Mutations in a minibinder against a CheY-like receiver domain

The starting design is a 73-residue minibinder that lays two helices against a mostly helical patch of its target, the CheY-like receiver domain-containing protein of Owenweeksia hongkongensis.

Target sequence: MNQGNSQHKLDVSEKLLILLVDDNDALNFLHKKLCAINLPDAEVISFENGRLALDYLNRNSKFLEKQEVLILLDIRMPVMDGWSFLKEIEGGGLSAQHSIVMLTSSTSKLDREKAMSYPFVMGYLEKPLRGFQLQELADAFNKVHRN

Starting design: LRRLRRRLERIIRALYRNLRRFLRLYQRAKAAPPGSREQRRTKRQIRRVKRTINRLFRRAAGVRAAIAEAEAQ

Computed backbone of the complex, before any changes:
Amino acid sequence: MNQGNSQHKLDVSEKLLILLVDDNDALNFLHKKLCAINLPDAEVISFENGRLALDYLNRNSKFLEKQEVLILLDIRMPVMDGWSFLKEIEGGGLSAQHSIVMLTSSTSKLDREKAMSYPFVMGYLEKPLRGFQLQELADAFNKVHRN
Amino acid sequence: LRRLRRRLERIIRALYRNLRRFLRLYQRAKAAPPGSREQRRTKRQIRRVKRTINRLFRRAAGVRAAIAEAEAQ
């Protein structure tokens, strides 16, 4: 339909795009490096709170319709926490486009059940990620989103 | 080609060792009293380990590119 007006969006991409939504700089560095080792073809962008991630998703919604997008979402963040982010995704009509996996320090069964009650939340993992978990996520994501 | 793959394997093992050290140092800095000498010292160690990780990553990328070129021949 309507195309973007920028040439640097020419690659509408078969690559997996991973959004790390977590305010922890050290863990973002660790997870970016783990992704680079285990998923070298994936692109990774980090956001230090839910508001920044949500703004990115809204601003780029047409471009992202053609992307395979996986969001790794922490619960506790300043400005906009993970719960508020999930509500905004649900209420804003973005839930059909994106897969979310919770990546959090919380081991609470209540938090797990609450997160998994959202149909677009595909998993719940304790941080920090290990390399094998990243490969398992990518494999599961490819099975769901491949033709 | 076999030599390049062995070199990549060694670099990746070093990357995992340094990522584990990075995580331990991060946890130590988090546990240290804010503004303490221990925290500042640990943060300096974290910066050094990050530089090592970044260097190893660049070397691994170079070796992967060499492997890909060799496989295309």

On the binder's first helix, L15 and Y16 rest against target I37, and Y16 also hydrogen-bonds to target N38. Binder L19 meets target L30 and K33, binder F22 lies against target A26, F29 and L30, and binder L23 reaches target P128. Binder Y26 touches target A26 and hydrogen-bonds to target N24. On the second helix, binder K50, I53 and N54 gather around target F29, the latter two also contacting target K33, while binder F57 covers target A36.

All structures and effects here are computed, not measured, with each outcome drawn from a comparison of predicted interfaces. Every variant carries one mutation in the binder and is compared with the working design, the best one up to that point.

The F22->V variant is predicted to be a large regression from the working design. The phenylalanine spans target A26, F29 and L30, whereas the valine variant cannot be placed reliably on the target. Valine is probably too short to fill the space that the aromatic ring occupies. F22 is kept.

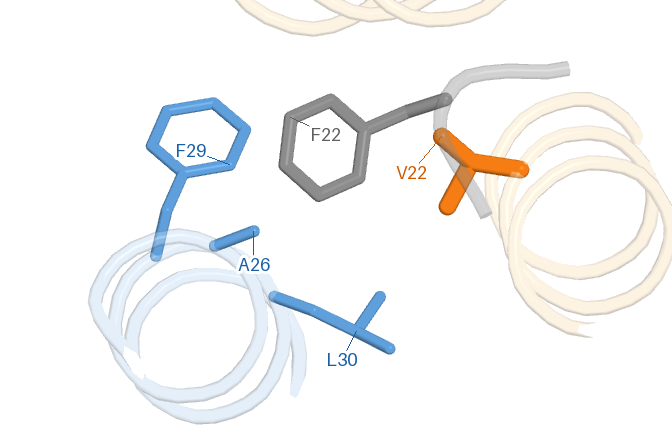
F22->V beside target A26, F29 and L30, with the old side chain in gray, the new one in orange and target residues in blue. Dashes in these pictures mark polar contacts in a single prediction; the text counts only contacts that most of the models share.

The R64->N variant is predicted to be a far worse binder than the working design. R64, on the second helix, only grazes target A36, I37 and P40, yet asparagine leaves the complex without a dependable model. Such light contacts do not explain the loss, although the reach or charge of arginine may matter. R64 stays.

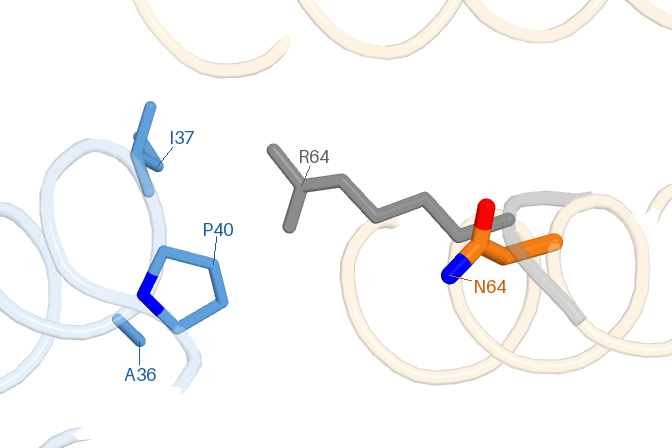
R64->N with target A36, I37 and P40.

Should the binder carry Y16->M, its predicted affinity holds about steady. Methionine keeps the tyrosine's contact with target I37 but gives up the hydrogen bond to target N38. This suggests that nonpolar contact is the main service of the position and that the hydrogen bond is dispensable. With no gain, the working design retains Y16.

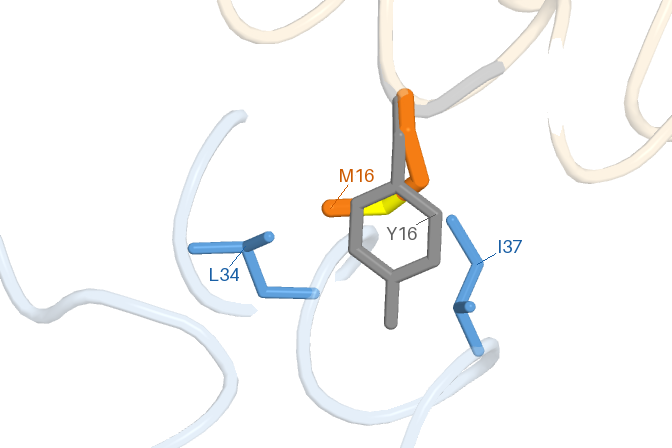
Y16->M with target L34 and I37, the old binder superimposed on the new pose.

The computed outcome of K50->A is no real change in binding. Both lysine and alanine touch target F29 from the second helix, so the long side chain and its positive charge appear to add little here. The mutation is not carried forward.

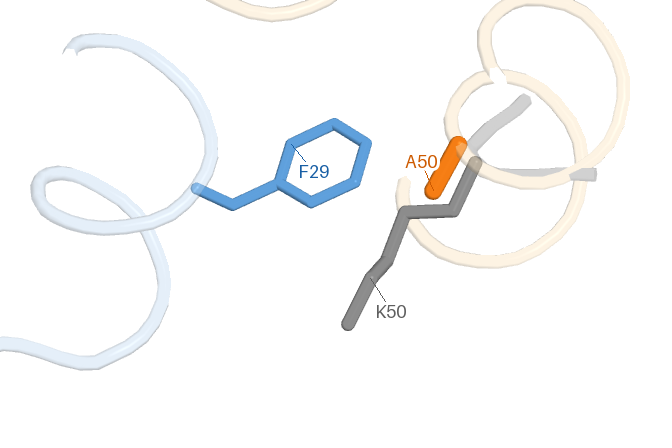
K50->A next to target F29.

With R64->E, the binder is expected to bind much less strongly. The arginine's faint contacts with target A36, I37 and P40 give way to an uncertain placement of the whole binder. Glutamate reverses the charge, but neutral asparagine fares badly too, so the loss of arginine itself is the likelier cause. The working design is unchanged.

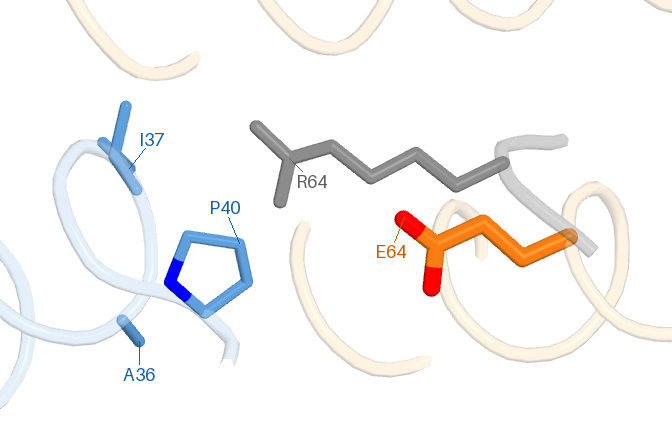
R64->E with target A36, I37 and P40.

On this prediction, L19->E makes binding far weaker. The leucine sits in the middle of the first helix's binding face, against target L30 and K33, and the glutamate variant has no credible bound arrangement. A carboxylate is costly to bury among nonpolar groups, and the nearby lysine apparently does not compensate. L19 is retained.

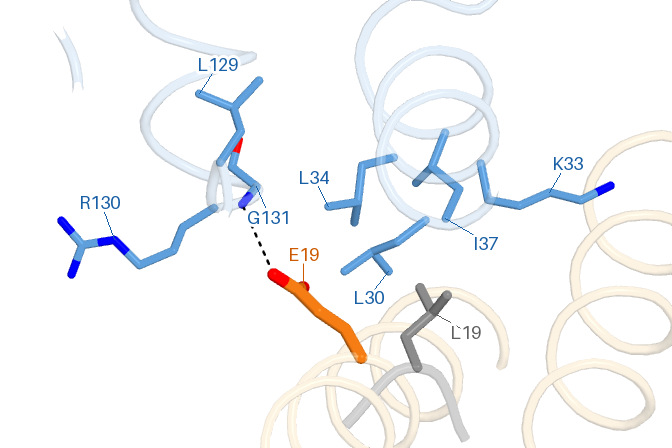
L19->E among target L30, K33, L34, I37 and G131.

R64->W is a steep predicted step down from the working design. Tryptophan offers a broad ring where arginine brushes target A36, I37 and P40, but no reliable complex results. Bulk therefore seems no better a substitute than a small polar or acidic group, which points to something particular to arginine. R64 remains.

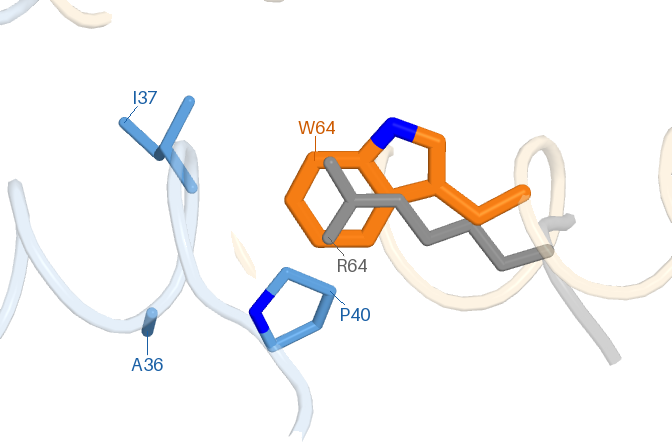
R64->W with target A36, I37 and P40.

The L15->M variant is a better binder than the working design in the prediction. Leucine and methionine both lie against target I37, so no new partner accounts for the gain. The unbranched, more flexible methionine may settle more closely onto the isoleucine. M15 becomes part of the working design.

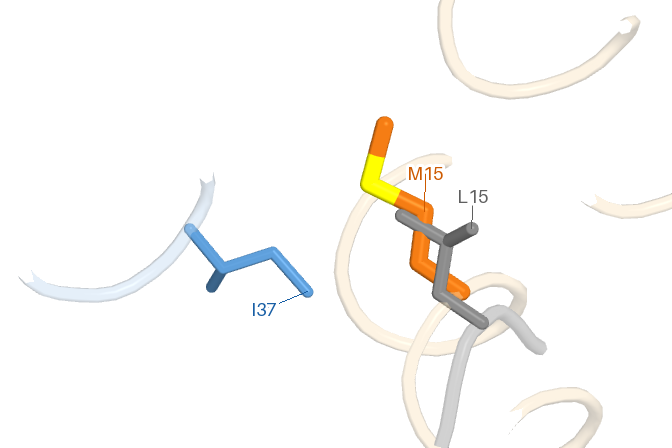
L15->M against target I37.

Should the binder carry F22->V alongside M15, its predicted affinity falls sharply. The ring's contacts with target A26, F29 and L30 again give way to an unresolved binding mode. The gain at binder position 15 does not appear to make up for a small side chain here, and F22 stays.

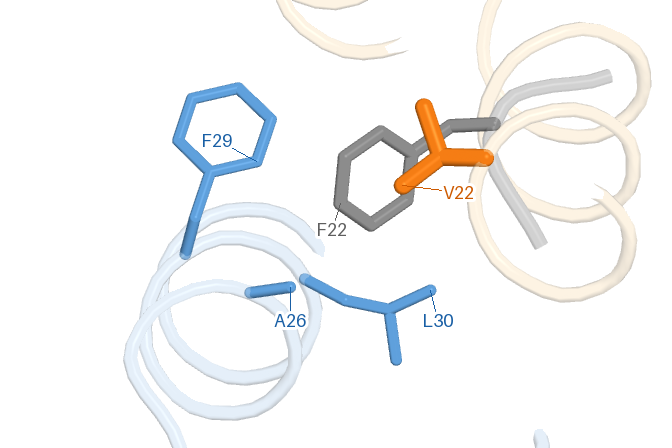
F22->V with target A26, F29 and L30.

The modelled outcome of I53->G is a large loss of binding. The isoleucine extends from the second helix to target F29 and K33, and with glycine the binder finds no convincing position. Glycine removes the side chain and also tends to destabilize helices, and either effect could contribute. I53 is kept.

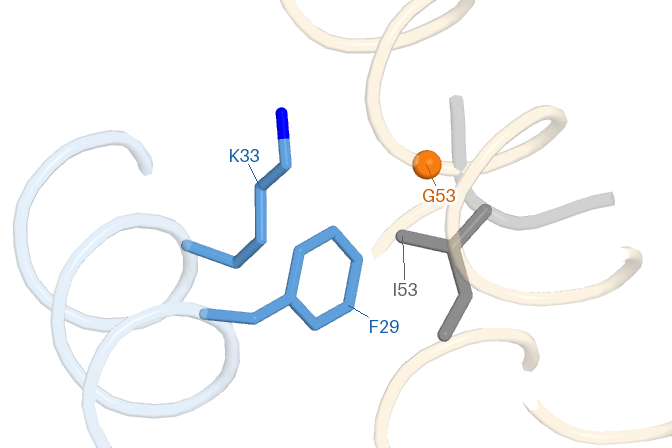
I53->G with target F29 and K33.

With K50->E, the binder is predicted to bind less strongly. Glutamate touches target F29 just as lysine does, so the contacts alone do not explain the decline. Since alanine is tolerated, the fault plausibly lies in adding a negative charge beside the aromatic ring, more than in losing a positive one. K50 remains.

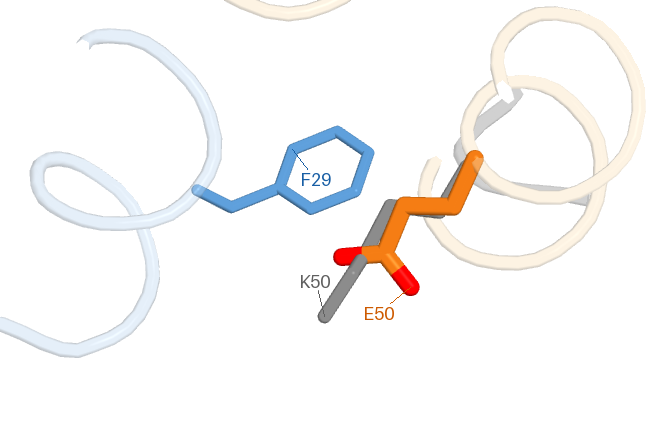
K50->E next to target F29.

On this prediction, Y26->M weakens binding greatly. At one end of the interface, the tyrosine hydrogen-bonds to target N24 and rests on target A26. The methionine variant yields no trustworthy complex, perhaps because it supplies neither the hydroxyl nor the rigid ring that positions it. The working design keeps Y26.

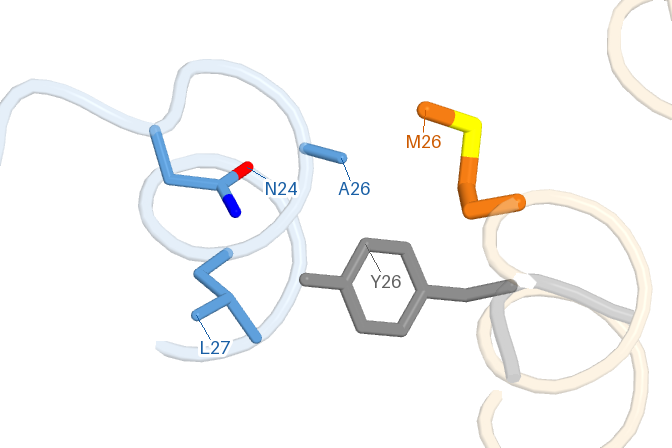
Y26->M near target N24, A26 and L27.

Y26->R marks a large computed regression from the working design. Arginine can donate hydrogen bonds, yet in place of the tyrosine's contacts with target N24 and A26 it leaves the binder's placement in doubt. Taken with the methionine result, this suggests that a long, flexible side chain cannot stand in for the phenol ring, whether polar or not. Y26 stays.

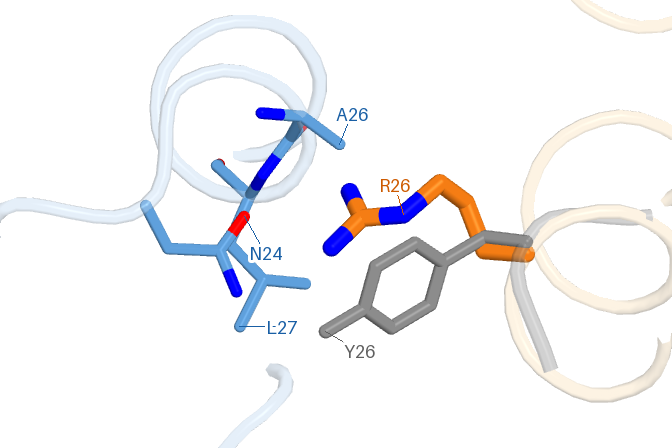
Y26->R near target N24, A26 and L27, the variant overlaid on the earlier design's pose.

The I53->V variant is predicted to be about as good a binder as the working design. Valine is one carbon smaller and still reaches target F29 and K33. Set against the glycine result, this implies that the position needs a nonpolar side chain but allows some latitude in size. The mutation brings no advantage and is not adopted.

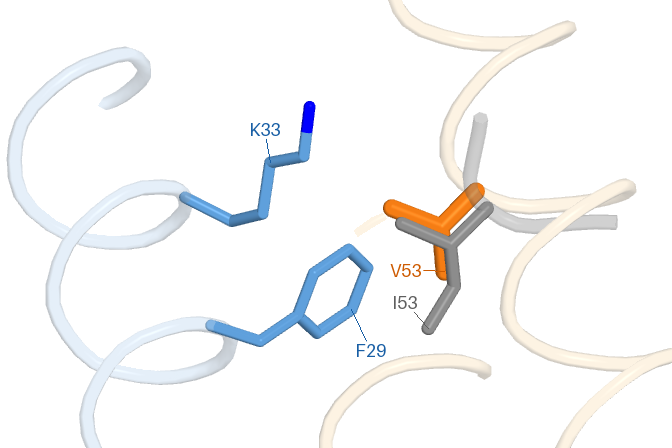
I53->V with target F29 and K33.

Should the binder carry L19->W, its expected affinity drops steeply. In the working design the leucine nestles among target L30, K33 and L34, while the tryptophan variant has no well-defined bound position. The indole is probably too large for this space, so nonpolar character alone seems insufficient. L19 is kept.

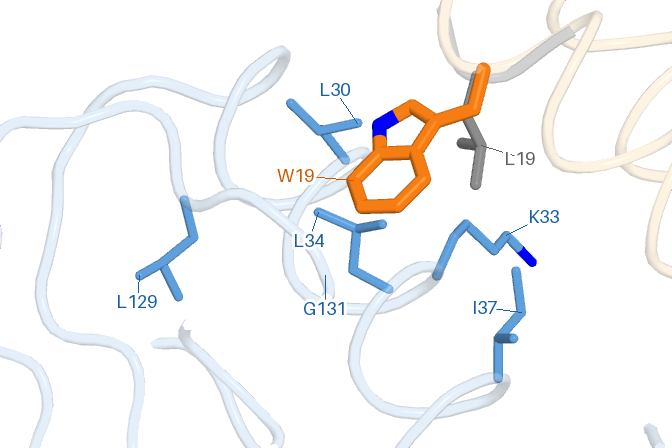
L19->W among target L30, K33, L34 and I37, the variant overlaid on the earlier design's pose.

The predicted outcome of L23->Y is a gain in binding. In the working design the leucine only skims target L30 and P128. Tyrosine makes full contact with both and extends to target L27, while binder Y26 comes to rest against target N24. The larger ring appears to fill space that leucine leaves open between the target's helix and its P128 loop. Y23 joins M15 in the working design.

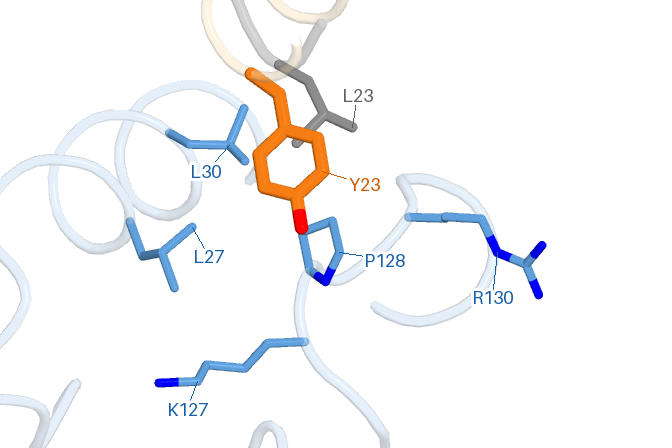
L23->Y with target L27, L30 and P128.

With L19->M, the binder is modelled as binding far less strongly. Methionine keeps the leucine's contacts with target L30, K33 and L34 and even adds target I37, so the contacts do not explain the loss. Together with the glutamate and tryptophan results, it suggests that the site depends on the compact, branched shape of leucine. L19 remains.

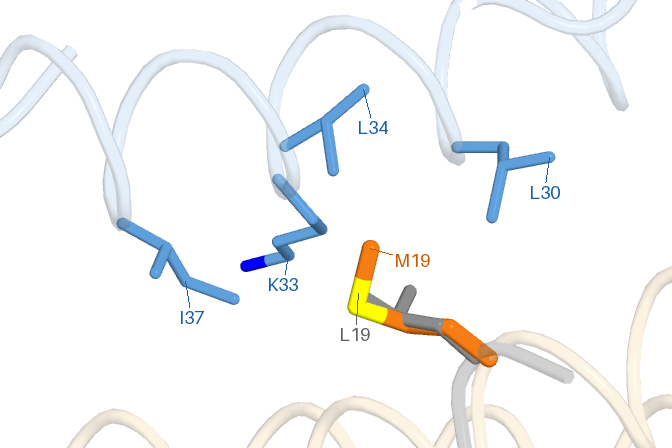
L19->M among target L30, K33, L34 and I37.

On this prediction, F22->L makes binding much weaker. Leucine is nonpolar and larger than valine, but it too produces no dependable complex where phenylalanine lies against target A26, F29 and L30. The area and flatness of the ring are likely what this patch requires. F22 is retained.

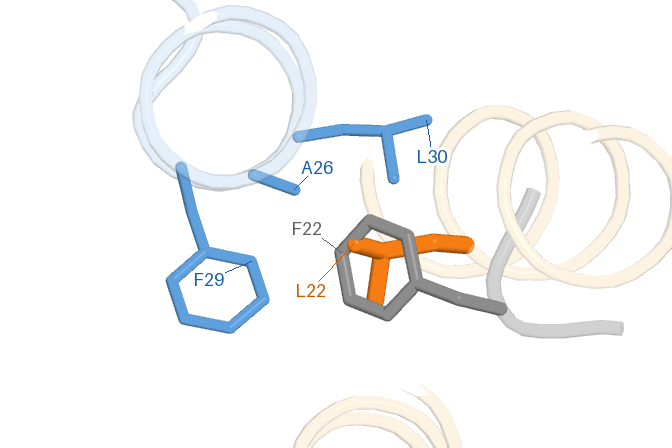
F22->L with target A26, F29 and L30.

F57->D is a predicted improvement on the working design. The phenylalanine, on the second helix, lies across target K33, A36 and I37. Aspartate gives up A36 and I37 but stays against K33 and forms a salt bridge with it. Elsewhere, binder N54 gains contact with target F29, binder L19 loses target L34, and binder F22 and Y23 lose target L30. The charge pair, perhaps helped by this resettling, seems to outweigh the nonpolar contact surrendered. D57 is carried forward.

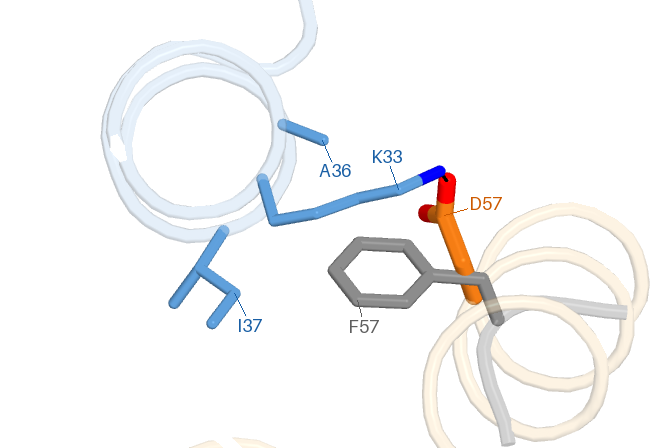
F57->D with target K33, A36 and I37.

The best design overall combines L15->M, L23->Y and F57->D. It is predicted to bind far better than the starting design, and its interface is modelled with confidence.

Final design: LRRLRRRLERIIRAMYRNLRRFYRLYQRAKAAPPGSREQRRTKRQIRRVKRTINRLDRRAAGVRAAIAEAEAQ

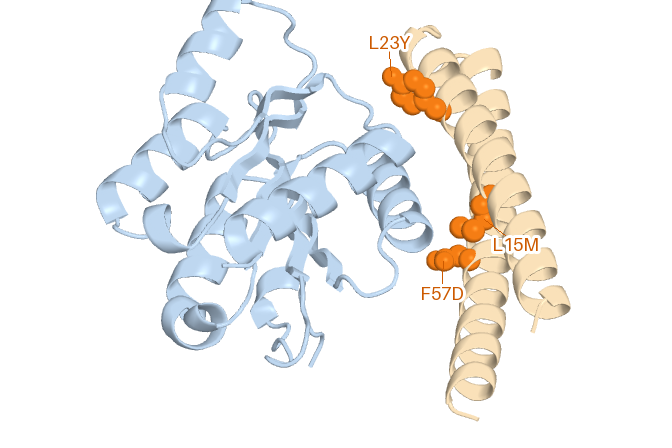
The final complex, with the target in pale blue, the binder in pale orange and the side chains that differ from the start as orange spheres.

For this target, the predictions favor a closely fitted, largely nonpolar face on the binder's first helix. Its most demanding positions are L19 against target L30 and K33, F22 against target A26 and F29, and Y26 with its hydrogen bond to target N24. Every replacement tried at these positions is predicted to be far worse, including the conservative L19->M and F22->L. Binder position 23 does better with a tyrosine that reaches target L27 and P128. Target I37 is covered by binder I12, M15 and Y16, with methionine preferred to leucine at position 15 and about equal to tyrosine at position 16.

On the binder's second helix, the predictions favor isoleucine or valine at position 53, against target F29 and K33, and an aspartate at position 57 that pairs with target K33, to which binder N54 also hydrogen-bonds. Position 50 accepts lysine or alanine. Position 64 favors arginine over asparagine, glutamate and tryptophan, and in the final model it hydrogen-bonds to the backbone of target I37 and touches target P40, which may explain its importance. The predictions argue against glycine at binder position 53, against trading the rings at 22 and 26 for nonaromatic side chains, and against glutamate at 19, 50 or 64. Of the acidic residues tried, only the one that forms a salt bridge with target K33 is predicted to help.